Biochemist: The target is a gamma carbonic anhydrase family protein from Thermoproteaceae: MPIVRVGDKVPRIGRNVFIASTAYVIGDVVIGDNVSIWPHAVIRGDEDSIVIGDNSNIQDGAVIHTDVGFPARIGRGVTIGHRAIVHGATVEDEVIIGMGAIVLNGAVIGSGSIVGAGAVVTQGTKIPPNSIVVGVPAKVVRQATDADREYIRNNYQAYLRLARMYMDNGVNL

The starting antibody Fv is: VH: QVQLVQSGAEVKKPGASVKVSCKASGYTFTEYVIHWVRQAPGQGLEWMGYIMPKTGMIKYNEKFKGKATMTSDTSASTAYMELSSLRSDDTAVYYCARGIGKRGHLKYWGQGTTVTVSS VL: DIVMTQSPSTLSASVGDRVTITCKASQSIYNLLAWYQQKPGKAPKLLISDADTLQSGVPSRFSGSGSGTEFTLTISSLQPDDFATYFCQQRISTSRTFGQGTKLEIK

Folding the sequences together gives this model.
Amino acid sequence: MPIVRVGDKVPRIGRNVFIASTAYVIGDVVIGDNVSIWPHAVIRGDEDSIVIGDNSNIQDGAVIHTDVGFPARIGRGVTIGHRAIVHGATVEDEVIIGMGAIVLNGAVIGSGSIVGAGAVVTQGTKIPPNSIVVGVPAKVVRQATDADREYIRNNYQAYLRLARMYMDNGVNL
Amino acid sequence: QVQLVQSGAEVKKPGASVKVSCKASGYTFTEYVIHWVRQAPGQGLEWMGYIMPKTGMIKYNEKFKGKATMTSDTSASTAYMELSSLRSDDTAVYYCARGIGKRGHLKYWGQGTTVTVSS
Amino acid sequence: DIVMTQSPSTLSASVGDRVTITCKASQSIYNLLAWYQQKPGKAPKLLISDADTLQSGVPSRFSGSGSGTEFTLTISSLQPDDFATYFCQQRISTSRTFGQGTKLEIK
Repeated sequence: MPIVRVGDKVPRIGRNVFIASTAYVIGDVVIGDNVSIWPHAVIRGDEDSIVIGDNSNIQDGAVIHTDVGFPARIGRGVTIGHRAIVHGATVEDEVIIGMGAIVLNGAVIGSGSIVGAGAVVTQGTKIPPNSIVVGVPAKVVRQATDADREYIRNNYQAYLRLARMYMDNGVNL
Repeated sequence: QVQLVQSGAEVKKPGASVKVSCKASGYTFTEYVIHWVRQAPGQGLEWMGYIMPKTGMIKYNEKFKGKATMTSDTSASTAYMELSSLRSDDTAVYYCARGIGKRGHLKYWGQGTTVTVSS
Repeated sequence: DIVMTQSPSTLSASVGDRVTITCKASQSIYNLLAWYQQKPGKAPKLLISDADTLQSGVPSRFSGSGSGTEFTLTISSLQPDDFATYFCQQRISTSRTFGQGTKLEIK
């Protein structure tokens, strides 16, 4: 079963959630409505709690974990790209975490931002809203434009449709 | 059984400091955060912050940053909270507390330590 | 910070009454809310965790419900021992803010 209890904590799952059979959701985790969790993703709330807001997608091989004192808080309409790692960090509403990016304890990714593929957001880094962030260590390189904001919205909306398609057609990945 | 025992009541003059202790027993002290909560006379509960003994990580409520200093002594299984530059409005009962699990809601409470600040 | 607002501030009721107390969060906290009971001179007692989970040793006349921004604590048949002040608390943010409290007075 991809939903796993740890002690007295079992994940609480919202409505219309797609969870691939090879994904794991473990412990003190709250999953909002219309969230999709793709193959081999691991969401493990056994050190501190995890919240994933409505309409978000956790893509293939992504990892969300925590340390004591560093909960993970994922907002609404967030995309966590393939094999990205969000560890004890806050990702505000309508953010893209690019594939292979790493966001470390205590970092905050402001709403409407894009973290570029492979970027490393170091511990405690506060990224302002509407930022385009790249590199190792990650740096803000520009502000997000209206086109960037539309791209973010189109991305999570595409995942809403894709998850709906899998659920409606009985596809169990 | 989990137990938190706090130091006794304190009467202090304005400008002084006070250090409240919270001795834990019945569990592995280093694995759980200790929260501090205050309650002024006739008032509600106010979260002050927490400390993780294992790592020394501390989170303060911004209202108390600079007023409160949280520490712990893992060899004595004891958490401490020091209040500096005391004022009359620091008069309150101060509680330590521990969650159900590592991050759960506060189930285990100390008996409270009354700090009275008067001239 | 997330503001937790309780209503009413004071409630008077008779033994046997059904009592409800409301807690409203300034933003969604999902189900990450607790209810505490505090009697004069005593430390608070956790009654309900994560909105609806009754703690062991707490009488079954207590129940909690709600999610998102609005939560209720219900006492199905008020007993004399239930005279106390009740607080809600959120745990979604590190600040762990409490509601201002509801004093329940027995007529």

Where do they meet?

Structural biologist: At charged target loops carrying Asp8, Lys9, Arg12, Asp28, Glu47 and Asp48, a largely nonpolar loop around Val68, and strand residues Val30, Val51 and Arg73. HC and LC mark the antibody's heavy and light chains, each numbered sequentially. All structures and outcomes here are computed, not measured.

Biochemist: LC Arg91 forms a salt bridge with target Asp28 near Lys9, and LC Ile92 contacts target Arg73. What happens with LC p.Arg91Tyr + LC p.Ile92Val?

Structural biologist: Predicted binding decreases, and no reliable pose emerges. Losing the bridge may matter, but either replacement could be responsible.

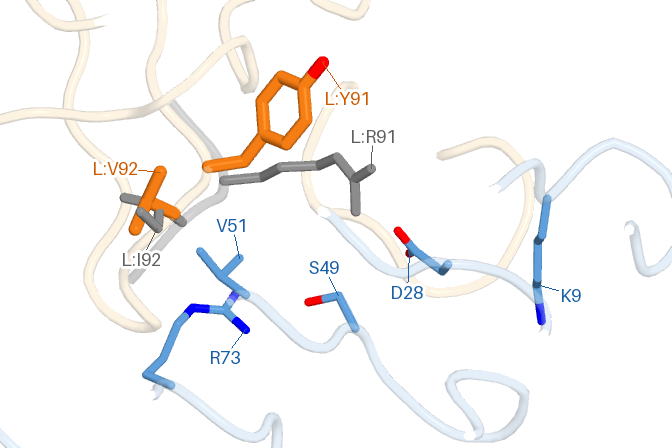
LC p.Arg91Tyr + LC p.Ile92Val, with old side chains gray, new ones orange, and target residues including Asp28 and Arg73 blue. Only one of the repeated predictions is pictured each time, with dashes for its possible hydrogen bonds; a bond that most other predictions lack is treated as absent in the text.

Biochemist: HC Ile100 rests against target Asp8. Does HC p.Ile100Asn help, hurt or do nothing?

Structural biologist: It hurts in the prediction. The pose is uncertain, so contacts cannot explain why.

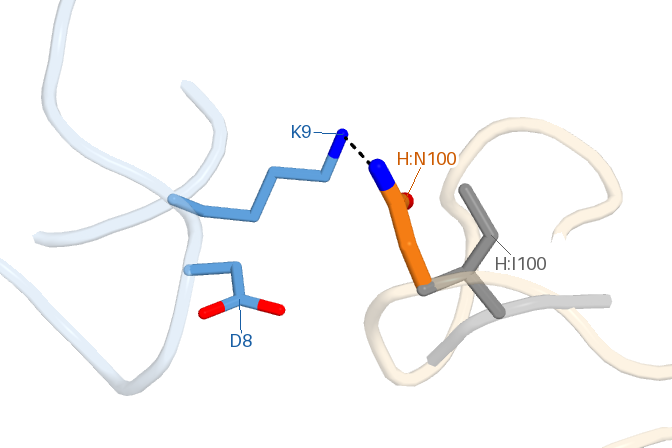
HC p.Ile100Asn with target Asp8 and Lys9.

Biochemist: HC Lys59 grazes target Gly69 and Phe70, while LC Tyr30 covers target Val30 and Val51. Is the target held less tightly after HC p.Lys59Val + LC p.Tyr30Val?

Structural biologist: Yes, as modelled, with no dependable pose. Losing the ring's coverage is one possible cause.

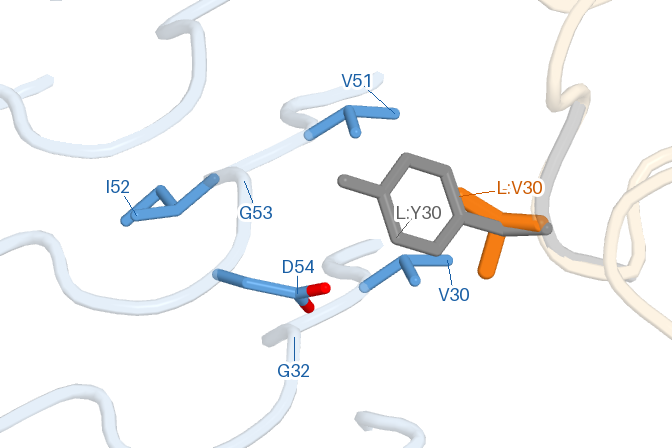
LC p.Tyr30Val, overlaid on the earlier pose, with target Val30 and Val51.

Biochemist: HC Met52 lies against target Val68. Should HC p.Met52Tyr go into affinity maturation?

Structural biologist: Yes; it greatly boosts predicted binding and gives us the current lead. Tyrosine meets the same valine, probably offering a broader, more rigid surface than flexible methionine.

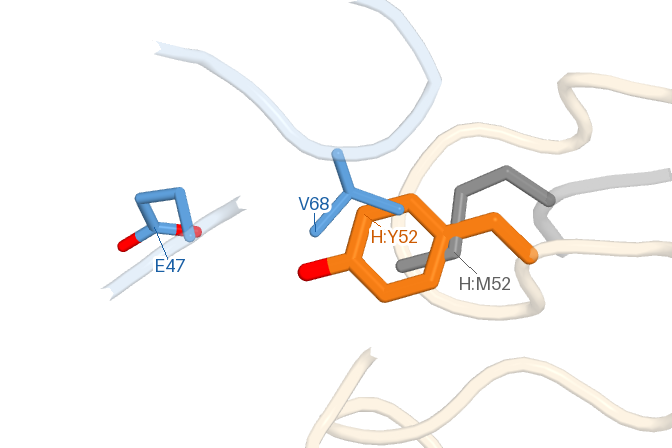
HC p.Met52Tyr with target Glu47 and Val68.

Biochemist: In that lead, HC Gly104 just reaches target Lys9. What does HC p.Gly104Trp do?

Structural biologist: Computed binding falls. Tryptophan finds no lasting target contact, and this loop may need glycine's small size or flexibility.

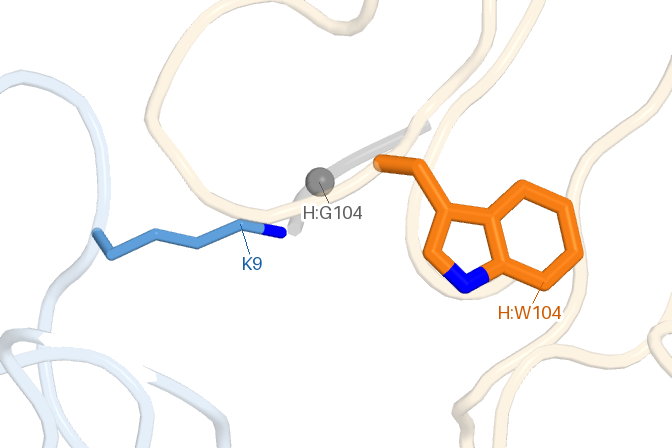
HC p.Gly104Trp with target Lys9.

Biochemist: How would you rate LC p.Arg91Pro, replacing the arginine paired with target Asp28?

Structural biologist: It hurts predicted binding badly and leaves the pose unresolved. Proline cannot form the salt bridge and may also distort the loop.

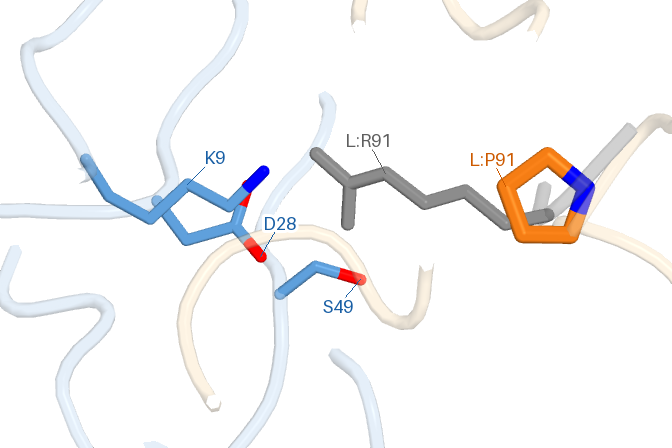
LC p.Arg91Pro, overlaid on the earlier pose, with target Lys9, Asp28 and Ser49.

Biochemist: HC Thr55 has no stable target partner, and HC Met57 now lies on target Val68 and Gly69. Does HC p.Thr55Lys + HC p.Met57Ile loosen binding?

Structural biologist: Yes, it is expected to. Lysine only brushes target Asp67, and isoleucine scarcely reaches target Val68, suggesting that packing is lost with little in return.

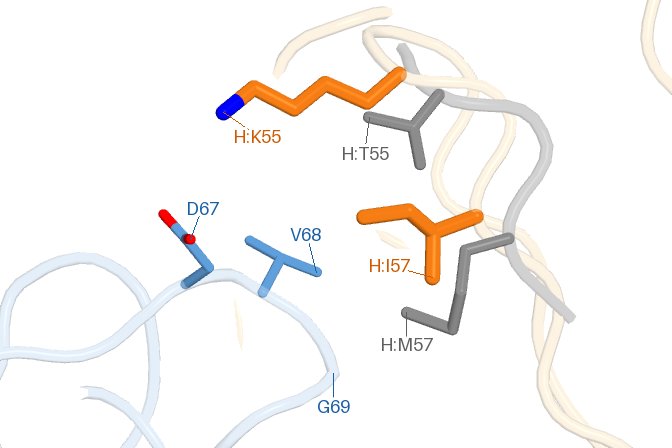
HC p.Thr55Lys + HC p.Met57Ile with target Asp67, Val68 and Gly69.

Biochemist: HC Tyr52 and HC Met57 share target Val68. Is HC p.Tyr52Phe + HC p.Met57Val worth including?

Structural biologist: Optional; predicted binding is about the same, so the current lead stays. Phenylalanine keeps the Val68 contact, suggesting the ring matters more than the hydroxyl. Valine makes little contact, but HC Tyr50 gains target Gly69 and HC Arg103 gains target Glu47, perhaps compensating.

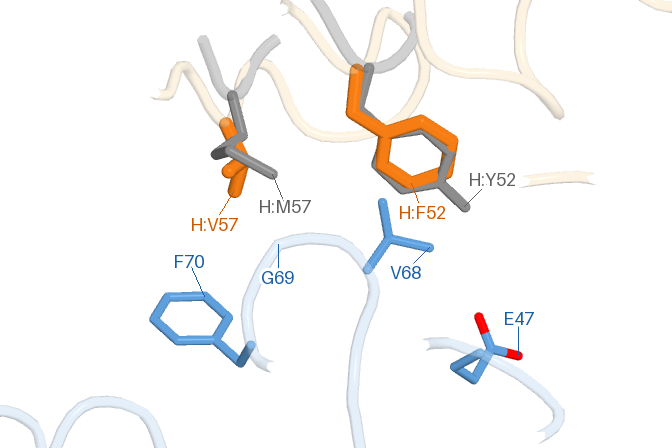
HC p.Tyr52Phe + HC p.Met57Val with target Glu47, Val68, Gly69 and Phe70.

Biochemist: LC Thr53 hydrogen-bonds to target Arg12. What follows from LC p.Thr53Phe?

Structural biologist: Modelled binding decreases. Although LC Asn31 now meets target Arg12, phenylalanine finds no consistent partner, so the lost hydrogen bond probably counts.

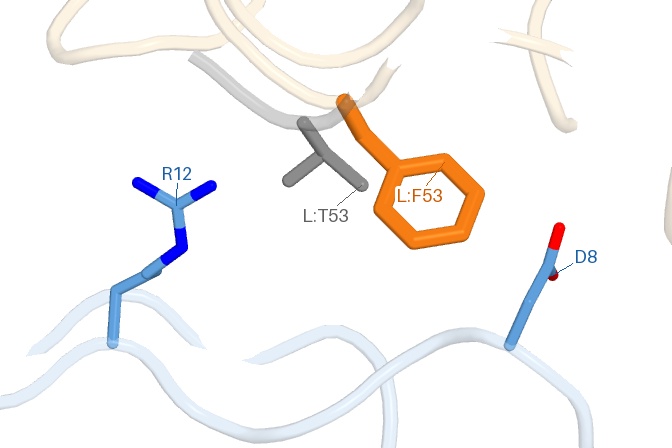
LC p.Thr53Phe with target Asp8 and Arg12.

Biochemist: And LC p.Thr53Arg, replacing that same partner of target Arg12: helpful, harmful or neutral?

Structural biologist: Neutral by prediction, and not carried forward. Arginine hydrogen-bonds to the backbone of target Asp8, and LC Asn31 again meets target Arg12. One polar contact may substitute for another.

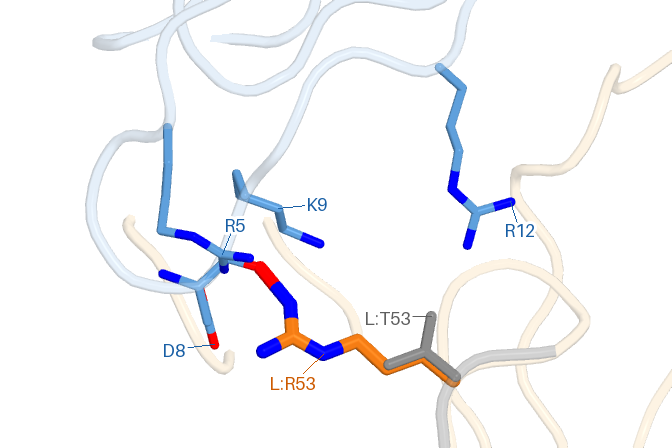
LC p.Thr53Arg with target Asp8 and Arg12.

Biochemist: HC Met57 contacts target Val68 and Gly69, and HC Arg103 forms a salt bridge with target Asp48. Is binding weaker after HC p.Met57Leu + HC p.Arg103Tyr?

Structural biologist: No, it is predicted to be far tighter, and this becomes the current lead. Leucine settles on target Gly69 and Phe70. Tyrosine hydrogen-bonds to target Asp28 and lies against it, Glu47 and Asp48, while LC Asn31 picks up target Arg12. A ring with a polar tip may fit this acidic patch better than arginine, though this step cannot separate the replacements.

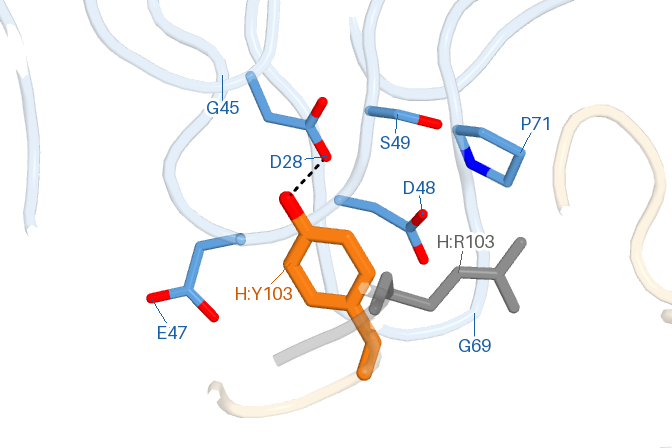
HC p.Arg103Tyr with target Asp28, Glu47 and Asp48.

Biochemist: LC Asn31 now touches target Arg12, and LC Ile92 holds target Arg73 through packing and a backbone hydrogen bond. Should LC p.Asn31Pro + LC p.Ile92Phe go in?

Structural biologist: Yes; computed binding improves, and both join the current lead. Those contacts persist, while proline adds target Val30 and phenylalanine adds target Val51. Fuller coverage of these nonpolar strand residues plausibly explains the pair's gain.

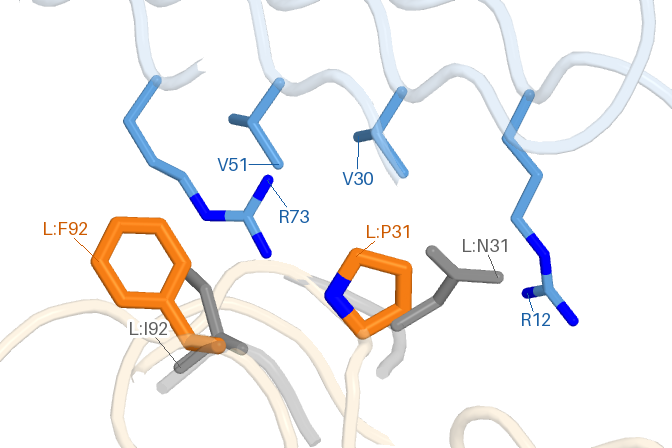
LC p.Asn31Pro + LC p.Ile92Phe with target Arg12, Val30, Val51 and Arg73.

Biochemist: LC Arg91 still pairs with target Asp28, close to the target's positive Lys9. What happens with LC p.Arg91His?

Structural biologist: Predicted binding drops. Histidine only skims target Lys9, Ser49 and Arg73, and HC Lys59 loses a hydrogen bond to the backbone of target Gly69. Arginine's bridge apparently outweighs the nearby repulsion.

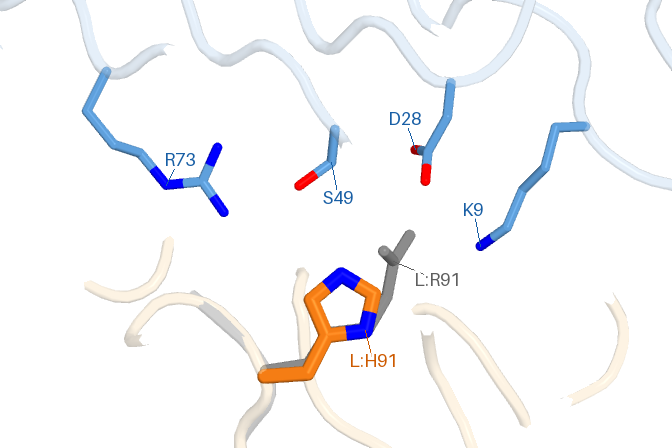
LC p.Arg91His with target Lys9, Asp28, Ser49 and Arg73.

Biochemist: LC Tyr30 spans target Val30, Val51 and Gly53. How does LC p.Tyr30Ile rate?

Structural biologist: It hurts modelled binding. Isoleucine keeps both valines but misses Gly53, so reach seems to matter alongside hydrophobicity.

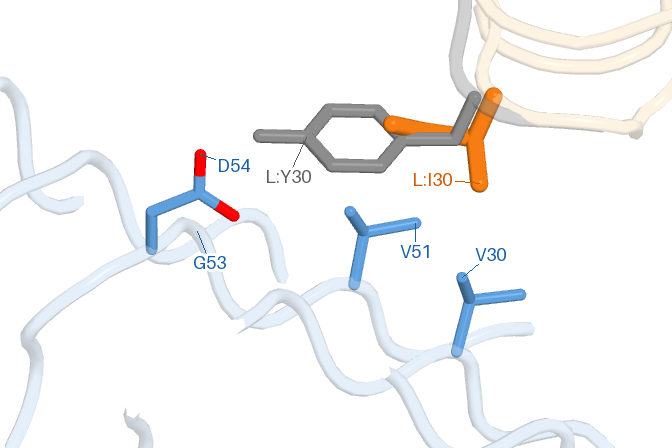
LC p.Tyr30Ile with target Val30, Val51 and Gly53.

Biochemist: LC Asp52 forms a salt bridge with target Arg12, and LC Phe92 lies against target Val51 and Arg73. Does LC p.Asp52Phe + LC p.Phe92Glu weaken the hold?

Structural biologist: Yes, greatly, according to the prediction. The new phenylalanine touches Arg12 without pairing charges. Glutamate gains a bridge to Arg73 but leaves Val51, and LC Tyr30 loses both target valines. The new bridge seems unable to repay these combined losses.

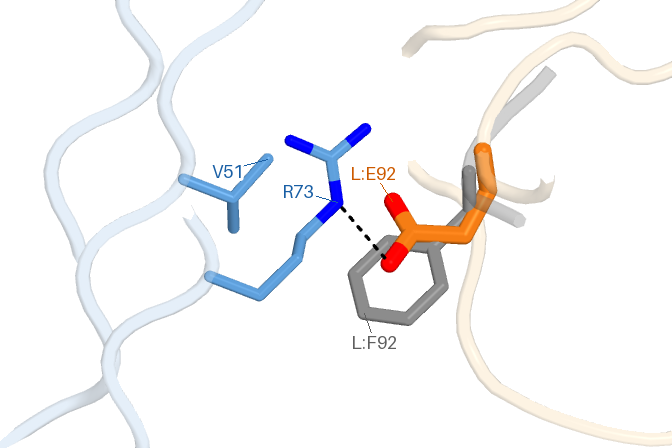
LC p.Phe92Glu with target Val51 and Arg73.

Biochemist: LC Asp50 pairs with target Lys9 near Asp28, and its backbone bonds to target Arg12. LC Phe92 still covers target Val51 and Arg73. Should LC p.Asp50Arg + LC p.Phe92Trp be included?

Structural biologist: No; it severely undermines predicted binding. Tryptophan keeps phenylalanine's contacts, while arginine bridges to target Asp28 and bonds to the backbone of target Val10. However, the Lys9 bridge disappears, positive charge approaches target Arg12, and HC Lys59 loses its hydrogen bond. Charge reversal is a plausible cause, though tryptophan's bulk could contribute.

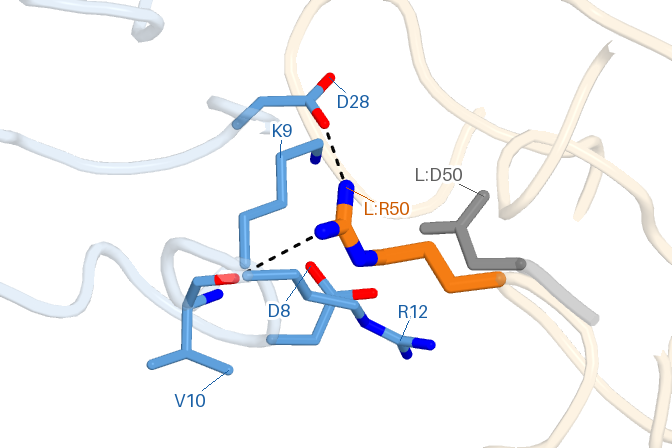
LC p.Asp50Arg with target Lys9, Val10, Arg12 and Asp28.

Biochemist: HC Ile100 now only grazes target Asp8, while LC Arg91 bridges to target Asp28. What does HC p.Ile100Lys + LC p.Arg91His do?

Structural biologist: Binding is expected to decrease. Lysine gains a salt bridge with Asp8, but histidine loses the one with Asp28. Histidine also fares worse alone, so lysine apparently fails to rescue it.

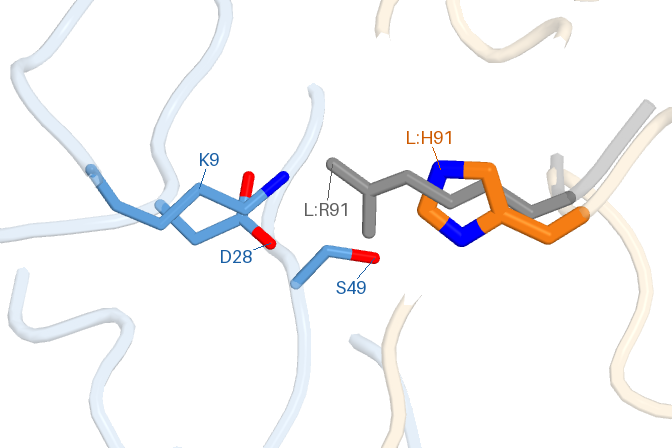
LC p.Arg91His with target Lys9, Asp28 and Ser49.

Biochemist: Which design ranks best overall?

Structural biologist: The one carrying HC p.Met52Tyr + HC p.Met57Leu + HC p.Arg103Tyr + LC p.Asn31Pro + LC p.Ile92Phe, predicted to bind far better than the start, with a confidently modelled interface.

Its sequence is: VH: QVQLVQSGAEVKKPGASVKVSCKASGYTFTEYVIHWVRQAPGQGLEWMGYIYPKTGLIKYNEKFKGKATMTSDTSASTAYMELSSLRSDDTAVYYCARGIGKYGHLKYWGQGTTVTVSS VL: DIVMTQSPSTLSASVGDRVTITCKASQSIYPLLAWYQQKPGKAPKLLISDADTLQSGVPSRFSGSGSGTEFTLTISSLQPDDFATYFCQQRFSTSRTFGQGTKLEIK

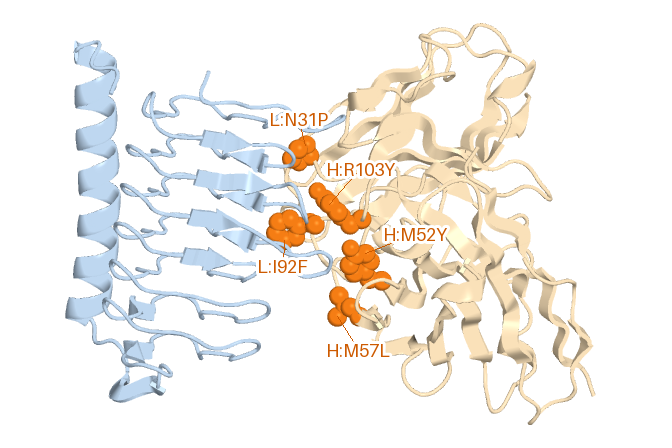
The whole final complex, with the target pale blue, the binder pale orange and side chains differing from the start as orange spheres.

Biochemist: What does this target want from a binder?

Structural biologist: The predictions favor broad packing on its nonpolar patches: an aromatic ring at HC 52 against target Val68, with HC Leu57 alongside, and LC Tyr30, LC Pro31 and LC Phe92 over target Val30 and Val51. HC Tyr103 appears to suit the acidic patch, although its benefit is seen only together with HC Leu57, just as that of LC Pro31 is seen only with LC Phe92.

Around that packing, they favor matched charges: LC Arg91 with target Asp28, LC Asp50 with target Lys9, LC Asp52 with target Arg12, and the unvaried HC Lys102 with target Glu47. LC 53 does best with a hydrogen-bonding side chain.

They argue against tryptophan at HC 104, asparagine at HC 100, shortening LC Tyr30 or replacing LC Arg91, and against gaining a new salt bridge at the cost of existing bridges and packing.